# Minibinder variants against a Lentilactobacillus DUF5776 domain-containing protein

Target sequence: MLTLEPVDRTIHYAKKDRIDRPMFMVTGYARSKAGHLRYHVKDINHFSKTEGKQGYITTKWNYVRPAYYQGKHSTITVIGVNGVDAYKHKNLTGKIRNYKQGTVLKVKNIVHHNLTNRYVLSNGQYITDNRKLVNMGRHKQPLLVKAKTSVNRYNKVNLTGRNRNFKRNQVFKVEDYEYSNSQNVTKRGTLRYKVAGGYITGNDKYIEVIKWI

Starting binder, the first reference: DDDDDDEEELESEFEDDEFEELPINEETIEEILDSDDDSDDEEEKKAFLEALLKNGFVLSAPQPGKTLPIKIVQ

All structures and binding effects described here were computed, not measured.

## Asp6Glu + Ile70Met

Binder loop residue Asp6 had no lasting contact, while strand 3 residue Ile70 lay against target Ile11, Tyr13, Gly55 and Ile57. The pair enhanced predicted binding, and this variant became the reference.

Met70 kept the backbone bond to target Ile11 and also reached Phe24, Lys53 and Gln54, while the Glu6 backbone bonded to target Lys15. Flexible methionine may have filled the hydrophobic patch better, though neither mutation was tested alone.

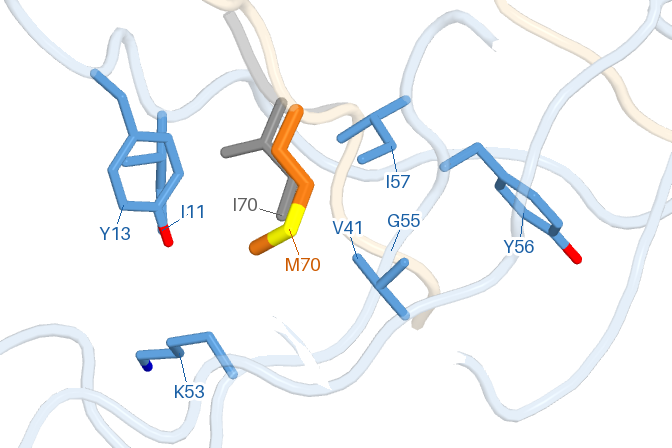
Ile70Met, with the old binder overlaid on the new pose, the old side chain gray, the new orange, and target residues including Ile11, Tyr13 and Ile57 blue. Only one of the repeated predictions is pictured each time, with dashes for its possible hydrogen bonds; the text goes by what most predictions agree on, which may be fewer bonds.

## Ser35Asp

Binder Ser35 sat in a loop without a steady partner. The predicted effect of Ser35Asp was weaker binding, so the reference stood.

Asp35 formed a salt bridge with target Lys60, but binder Ile32 lost target Thr59. Another charge in this acidic loop may have disturbed its shape.

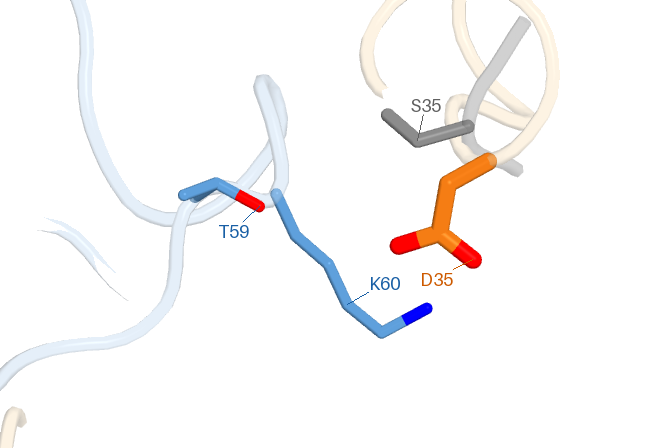
Ser35Asp beside target Thr59 and Lys60.

## Asp16Ser + Val58Trp

Binder loop residue Asp16 hydrogen-bonded to target Ser32 and His36 and formed a salt bridge with Arg38. Binder Val58, in strand 2, touched target Met23, Ile44, Ala67 and Tyr68. Together the mutations weakened modelled binding and were dropped.

Ser16 only grazed target Lys33, while Trp58 added target Met25 and Leu115. Losing the aspartate's polar network plausibly outweighed the extra hydrophobic contact.

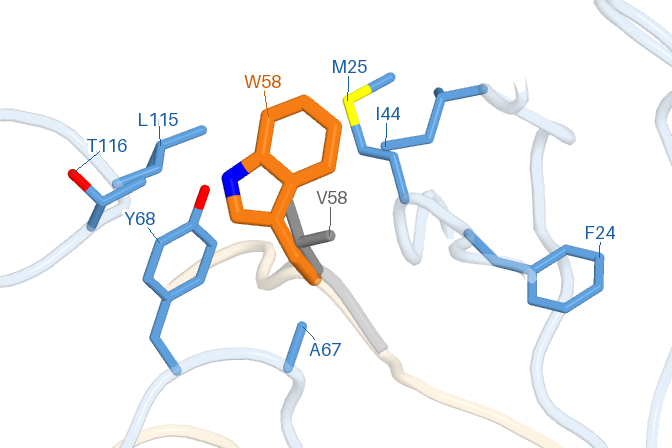
Val58Trp among target Met25, Ile44, Tyr68 and Leu115.

## Glu31Tyr + Ile72Trp

In the binder, helix 1 residue Glu31 paired with the charge of target Arg31 and touched Leu37, and strand 3 residue Ile72 rested on target Arg9 and Ile11. Against the reference, predicted binding was weaker, and neither mutation was kept.

Tyr31 retained target Leu37 but lost the salt bridge, a possible cause of the decline. Trp72 added target Lys53.

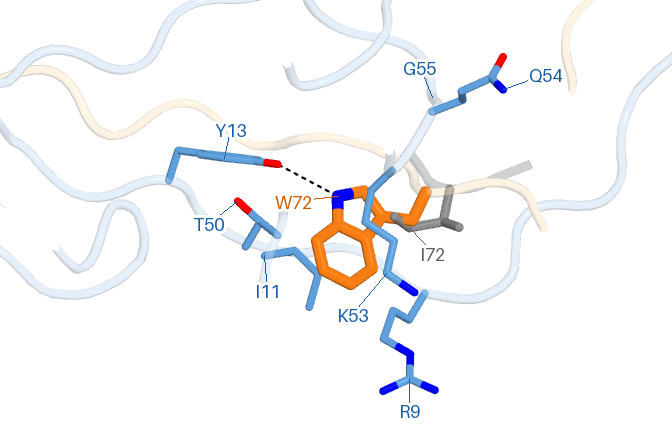
Ile72Trp near target Arg9, Ile11 and Lys53.

## Glu18Tyr + Ser60Val

Binder loop residue Glu18 held target Lys33 through backbone pairing and a salt bridge. Binder Ser60, in strand 2, paired with the backbone of target Arg65 and touched Ala67. Following these mutations, the complex was predicted to be more stable, and both were carried forward.

Tyr18 kept the backbone bond and touched target Pro6. Val60 now paired with target Phe24, originally the partner of binder Leu59, and nestled against target Phe24, Val26, Val64 and Arg65. This suggested a shift in strand register that gave valine a hydrophobic seat, although Tyr18 may also have contributed.

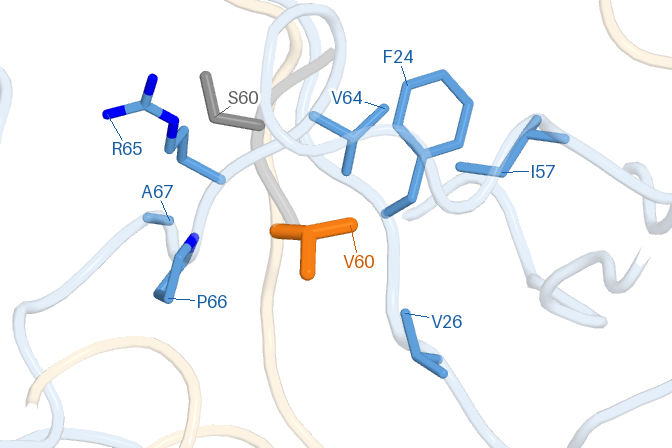
Ser60Val among target Phe24, Val26, Val64 and Arg65.

## Glu20Tyr + Leu68Lys

Binder Glu20, in strand 1, paired with the backbone of target Arg31. Binder Leu68, in strand 3, paired with target Tyr13 and touched Phe24, Ile57 and Val64. Computed binding was diminished in this variant, which was set aside.

Tyr20 added target Leu2 and Lys33. Lys68 lost all the leucine's contacts and met only target Tyr63, perhaps because its charge was unwelcome in the hydrophobic site.

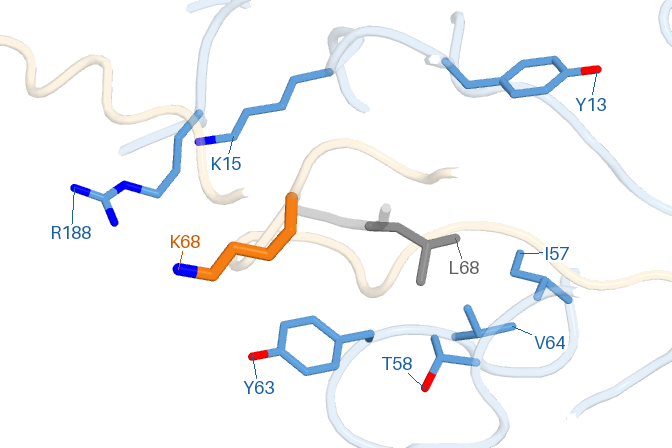
Leu68Lys with target Tyr13, Ile57, Tyr63 and Val64.

## Glu44Val + Lys45Val

In binder helix 2, both residues touched target Trp61. Glu44 also lay against target Tyr69 and Gln70, hydrogen-bonding to His73 and the backbone of Gln70 and Gly71. The expected effect was far weaker binding, and the reference was retained.

Val45 still touched target Trp61, but Val44 had no persistent partner. Valine's side chain cannot accept hydrogen bonds, making position 44 the likelier cause.

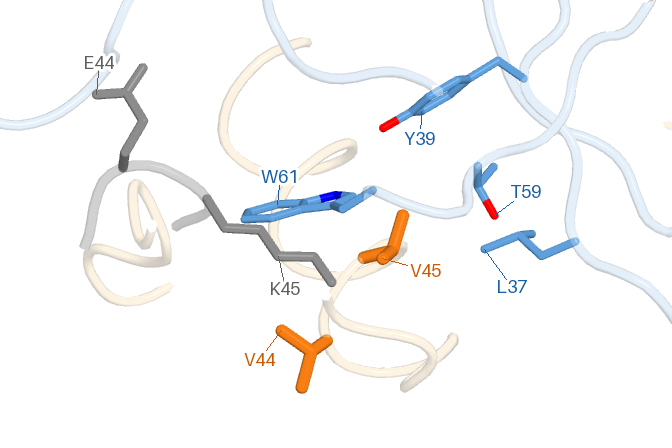
Glu44Val + Lys45Val near target Tyr39 and Trp61, with the old binder overlaid on the new pose.

## Pro62Leu

Binder Pro62 ended strand 2, touching target Pro22 and bonding through its backbone to Arg21. The mutation strengthened predicted binding and joined the reference.

Leu62 stayed against target Pro22 and now paired with its backbone. Unlike proline, leucine has an amide hydrogen to donate, which probably extended the strand pairing.

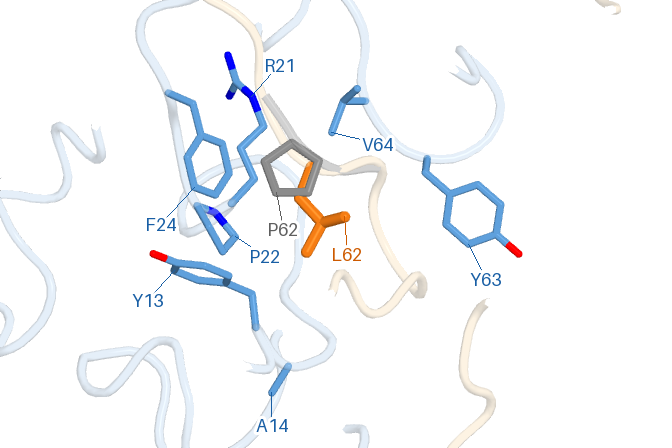
Pro62Leu beside target Arg21, Pro22 and Phe24.

## Phe48Ile + Val60Gln

Binder Phe48, in helix 2, touched target Val26, Tyr39, Trp61 and Pro66, while binder Val60 lay against target Phe24, Val26, Arg65 and Pro66. Compared with the reference, modelled binding was far weaker, and the variant was discarded.

The pose shifted. Ile48 lost target Val26 and Tyr39, and Gln60 returned to backbone pairing with target Arg65, as serine had done. The mutations probably broke up a shared hydrophobic cluster.

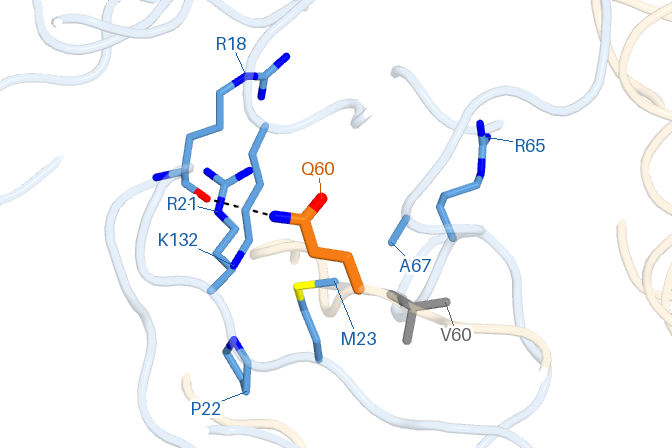
Val60Gln near target Arg65, Ala67 and Lys132, with the old binder overlaid on the new pose.

## Asp1Arg + Ile32Ala

The binder's terminal Asp1 had no stable contact, and its helix 1 residue Ile32 touched target Tyr29. After both mutations, the computed complex was more stable, and this variant became the reference.

Arg1 merely brushed target Tyr206, and Ala32 still touched target Tyr29. Binder Glu20 gained a salt bridge with target Arg31. A smaller residue may have let the helix settle, but the contacts offered no clear explanation.

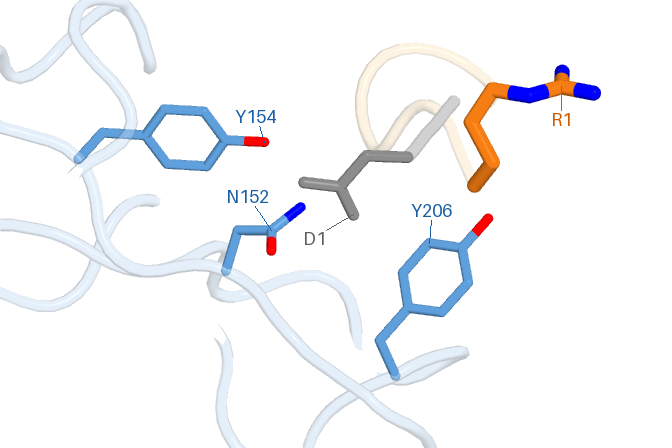
Asp1Arg near target Asn152, Tyr154 and Tyr206.

## Thr28Ala + Ala61Gln

Binder Thr28, in helix 1, touched target Tyr29. Binder Ala61, in strand 2, touched target Arg21 and Ala67 and paired with the Arg65 backbone. Predicted binding was greatly diminished, so neither mutation was adopted.

Both positions kept their partners, and Gln61 added target Met23. However, binder Asp36 and Asp37 lost backbone bonds to target Lys60 and Trp61, so the cost may have been indirect.

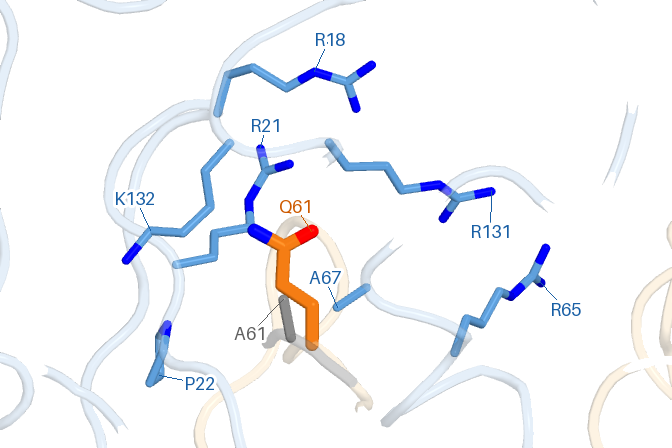
Ala61Gln among target Arg21, Arg65 and Ala67.

## Leu68Ala

Binder Leu68 rested on target Tyr13, Phe24, Ile57 and Val64. With alanine, binding was expected to be about as strong, and the reference kept leucine.

Ala68 lost the side-chain contacts but, unlike lysine, preserved the backbone bond to target Tyr13. That pairing may have mattered more than bulk.

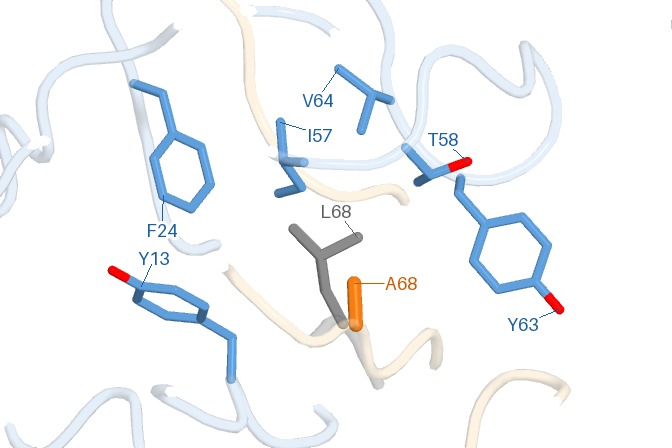
Leu68Ala facing target Tyr13, Phe24, Ile57 and Val64.

## Phe57Lys + Ile72Leu

Binder loop residue Phe57 touched target Met25 and Leu115, and binder Ile72 touched target Arg9 and Ile11. These mutations left predicted binding roughly as it was and were not carried forward.

Both replacements preserved those contacts, and Leu72 added target Lys53. Lysine's aliphatic stem may have stood in for the ring.

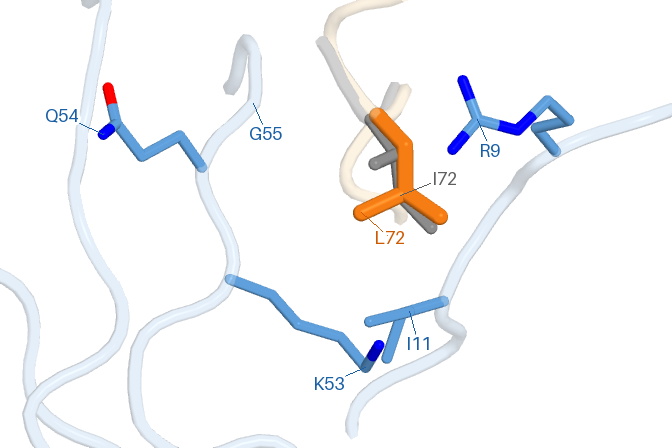
Ile72Leu near target Arg9, Ile11 and Lys53.

## Thr28Ala

Binder Thr28, resting on target Tyr29, was now mutated alone. Relative to the reference, computed binding was weaker, so threonine stayed.

Ala28 still touched target Tyr29, but binder Ala32 no longer did, suggesting that the helix sat differently. The milder decline implied that Ala61Gln had added to the earlier loss.

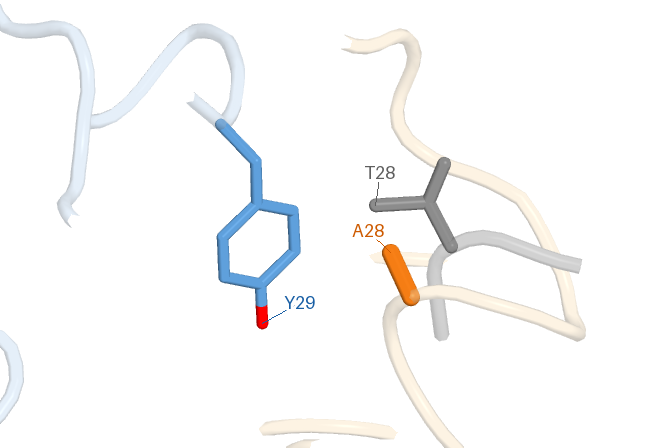
Thr28Ala beside target Tyr29.

## Ala32Leu

Binder Ala32 touched only target Tyr29. Following Ala32Leu, the complex was predicted to be less stable, and alanine remained.

Leu32 also reached target Leu37, Tyr39 and Thr59, yet binder Phe14, Tyr18 and Glu20 lost contacts. The added bulk may have displaced other parts of the binder.

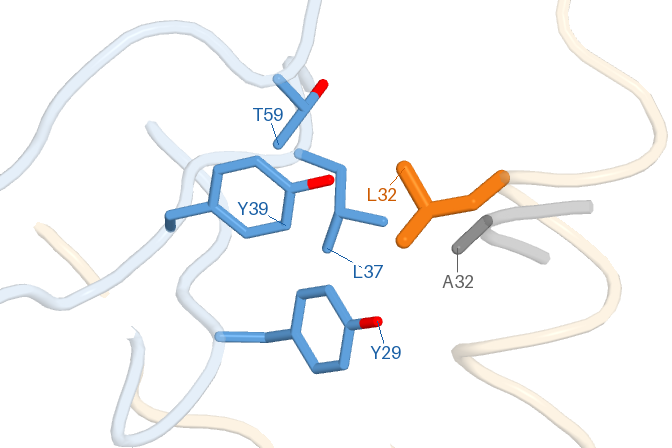
Ala32Leu among target Tyr29, Leu37, Tyr39 and Thr59.

## The resulting design

The best design carried Asp1Arg + Asp6Glu + Glu18Tyr + Ile32Ala + Ser60Val + Pro62Leu + Ile70Met. It was predicted to bind far better than the start, with a confidently modelled interface.

Final sequence: RDDDDEEEELESEFEDDYFEELPINEETIEEALDSDDDSDDEEEKKAFLEALLKNGFVLVALQPGKTLPMKIVQ

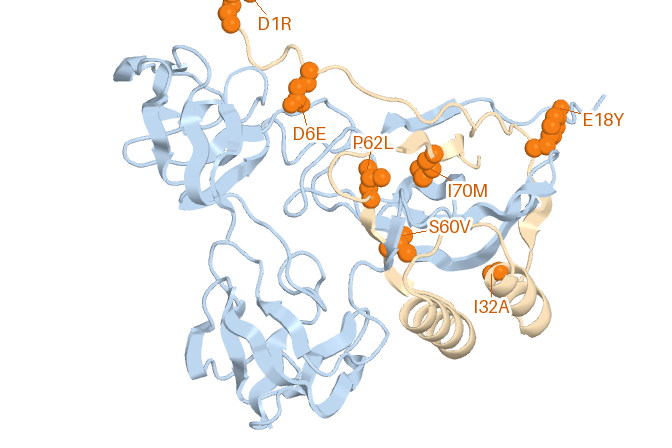
The final complex, with the target pale blue, the binder pale orange, and side chains differing from the start as orange spheres.

## What the predictions favored

The predictions favored backbone pairing with the target along binder positions 20–22, 58–62 and 68–73. Leucine in place of proline at binder position 62 was the only gain isolated to one mutation. Val60 and Met70 suited the hydrophobic surface around target Phe24, though each arrived with a second mutation.

Elsewhere in the binder, paired mutations suggested keeping acidic Asp16 and Glu31 opposite target arginines, a hydrogen-bond acceptor at Glu44 and an aromatic ring at Phe48. Beside target Tyr29, the favored binder residues were Thr28 and the small Ala32. Binder positions 57, 68 and 72 tolerated some change.

The binder changes to avoid appeared to be a polar residue at 60, glutamine at 61, lysine at 68, aspartate at 35 and bulk at 32. Extra local contacts often failed to improve predicted binding when others were lost.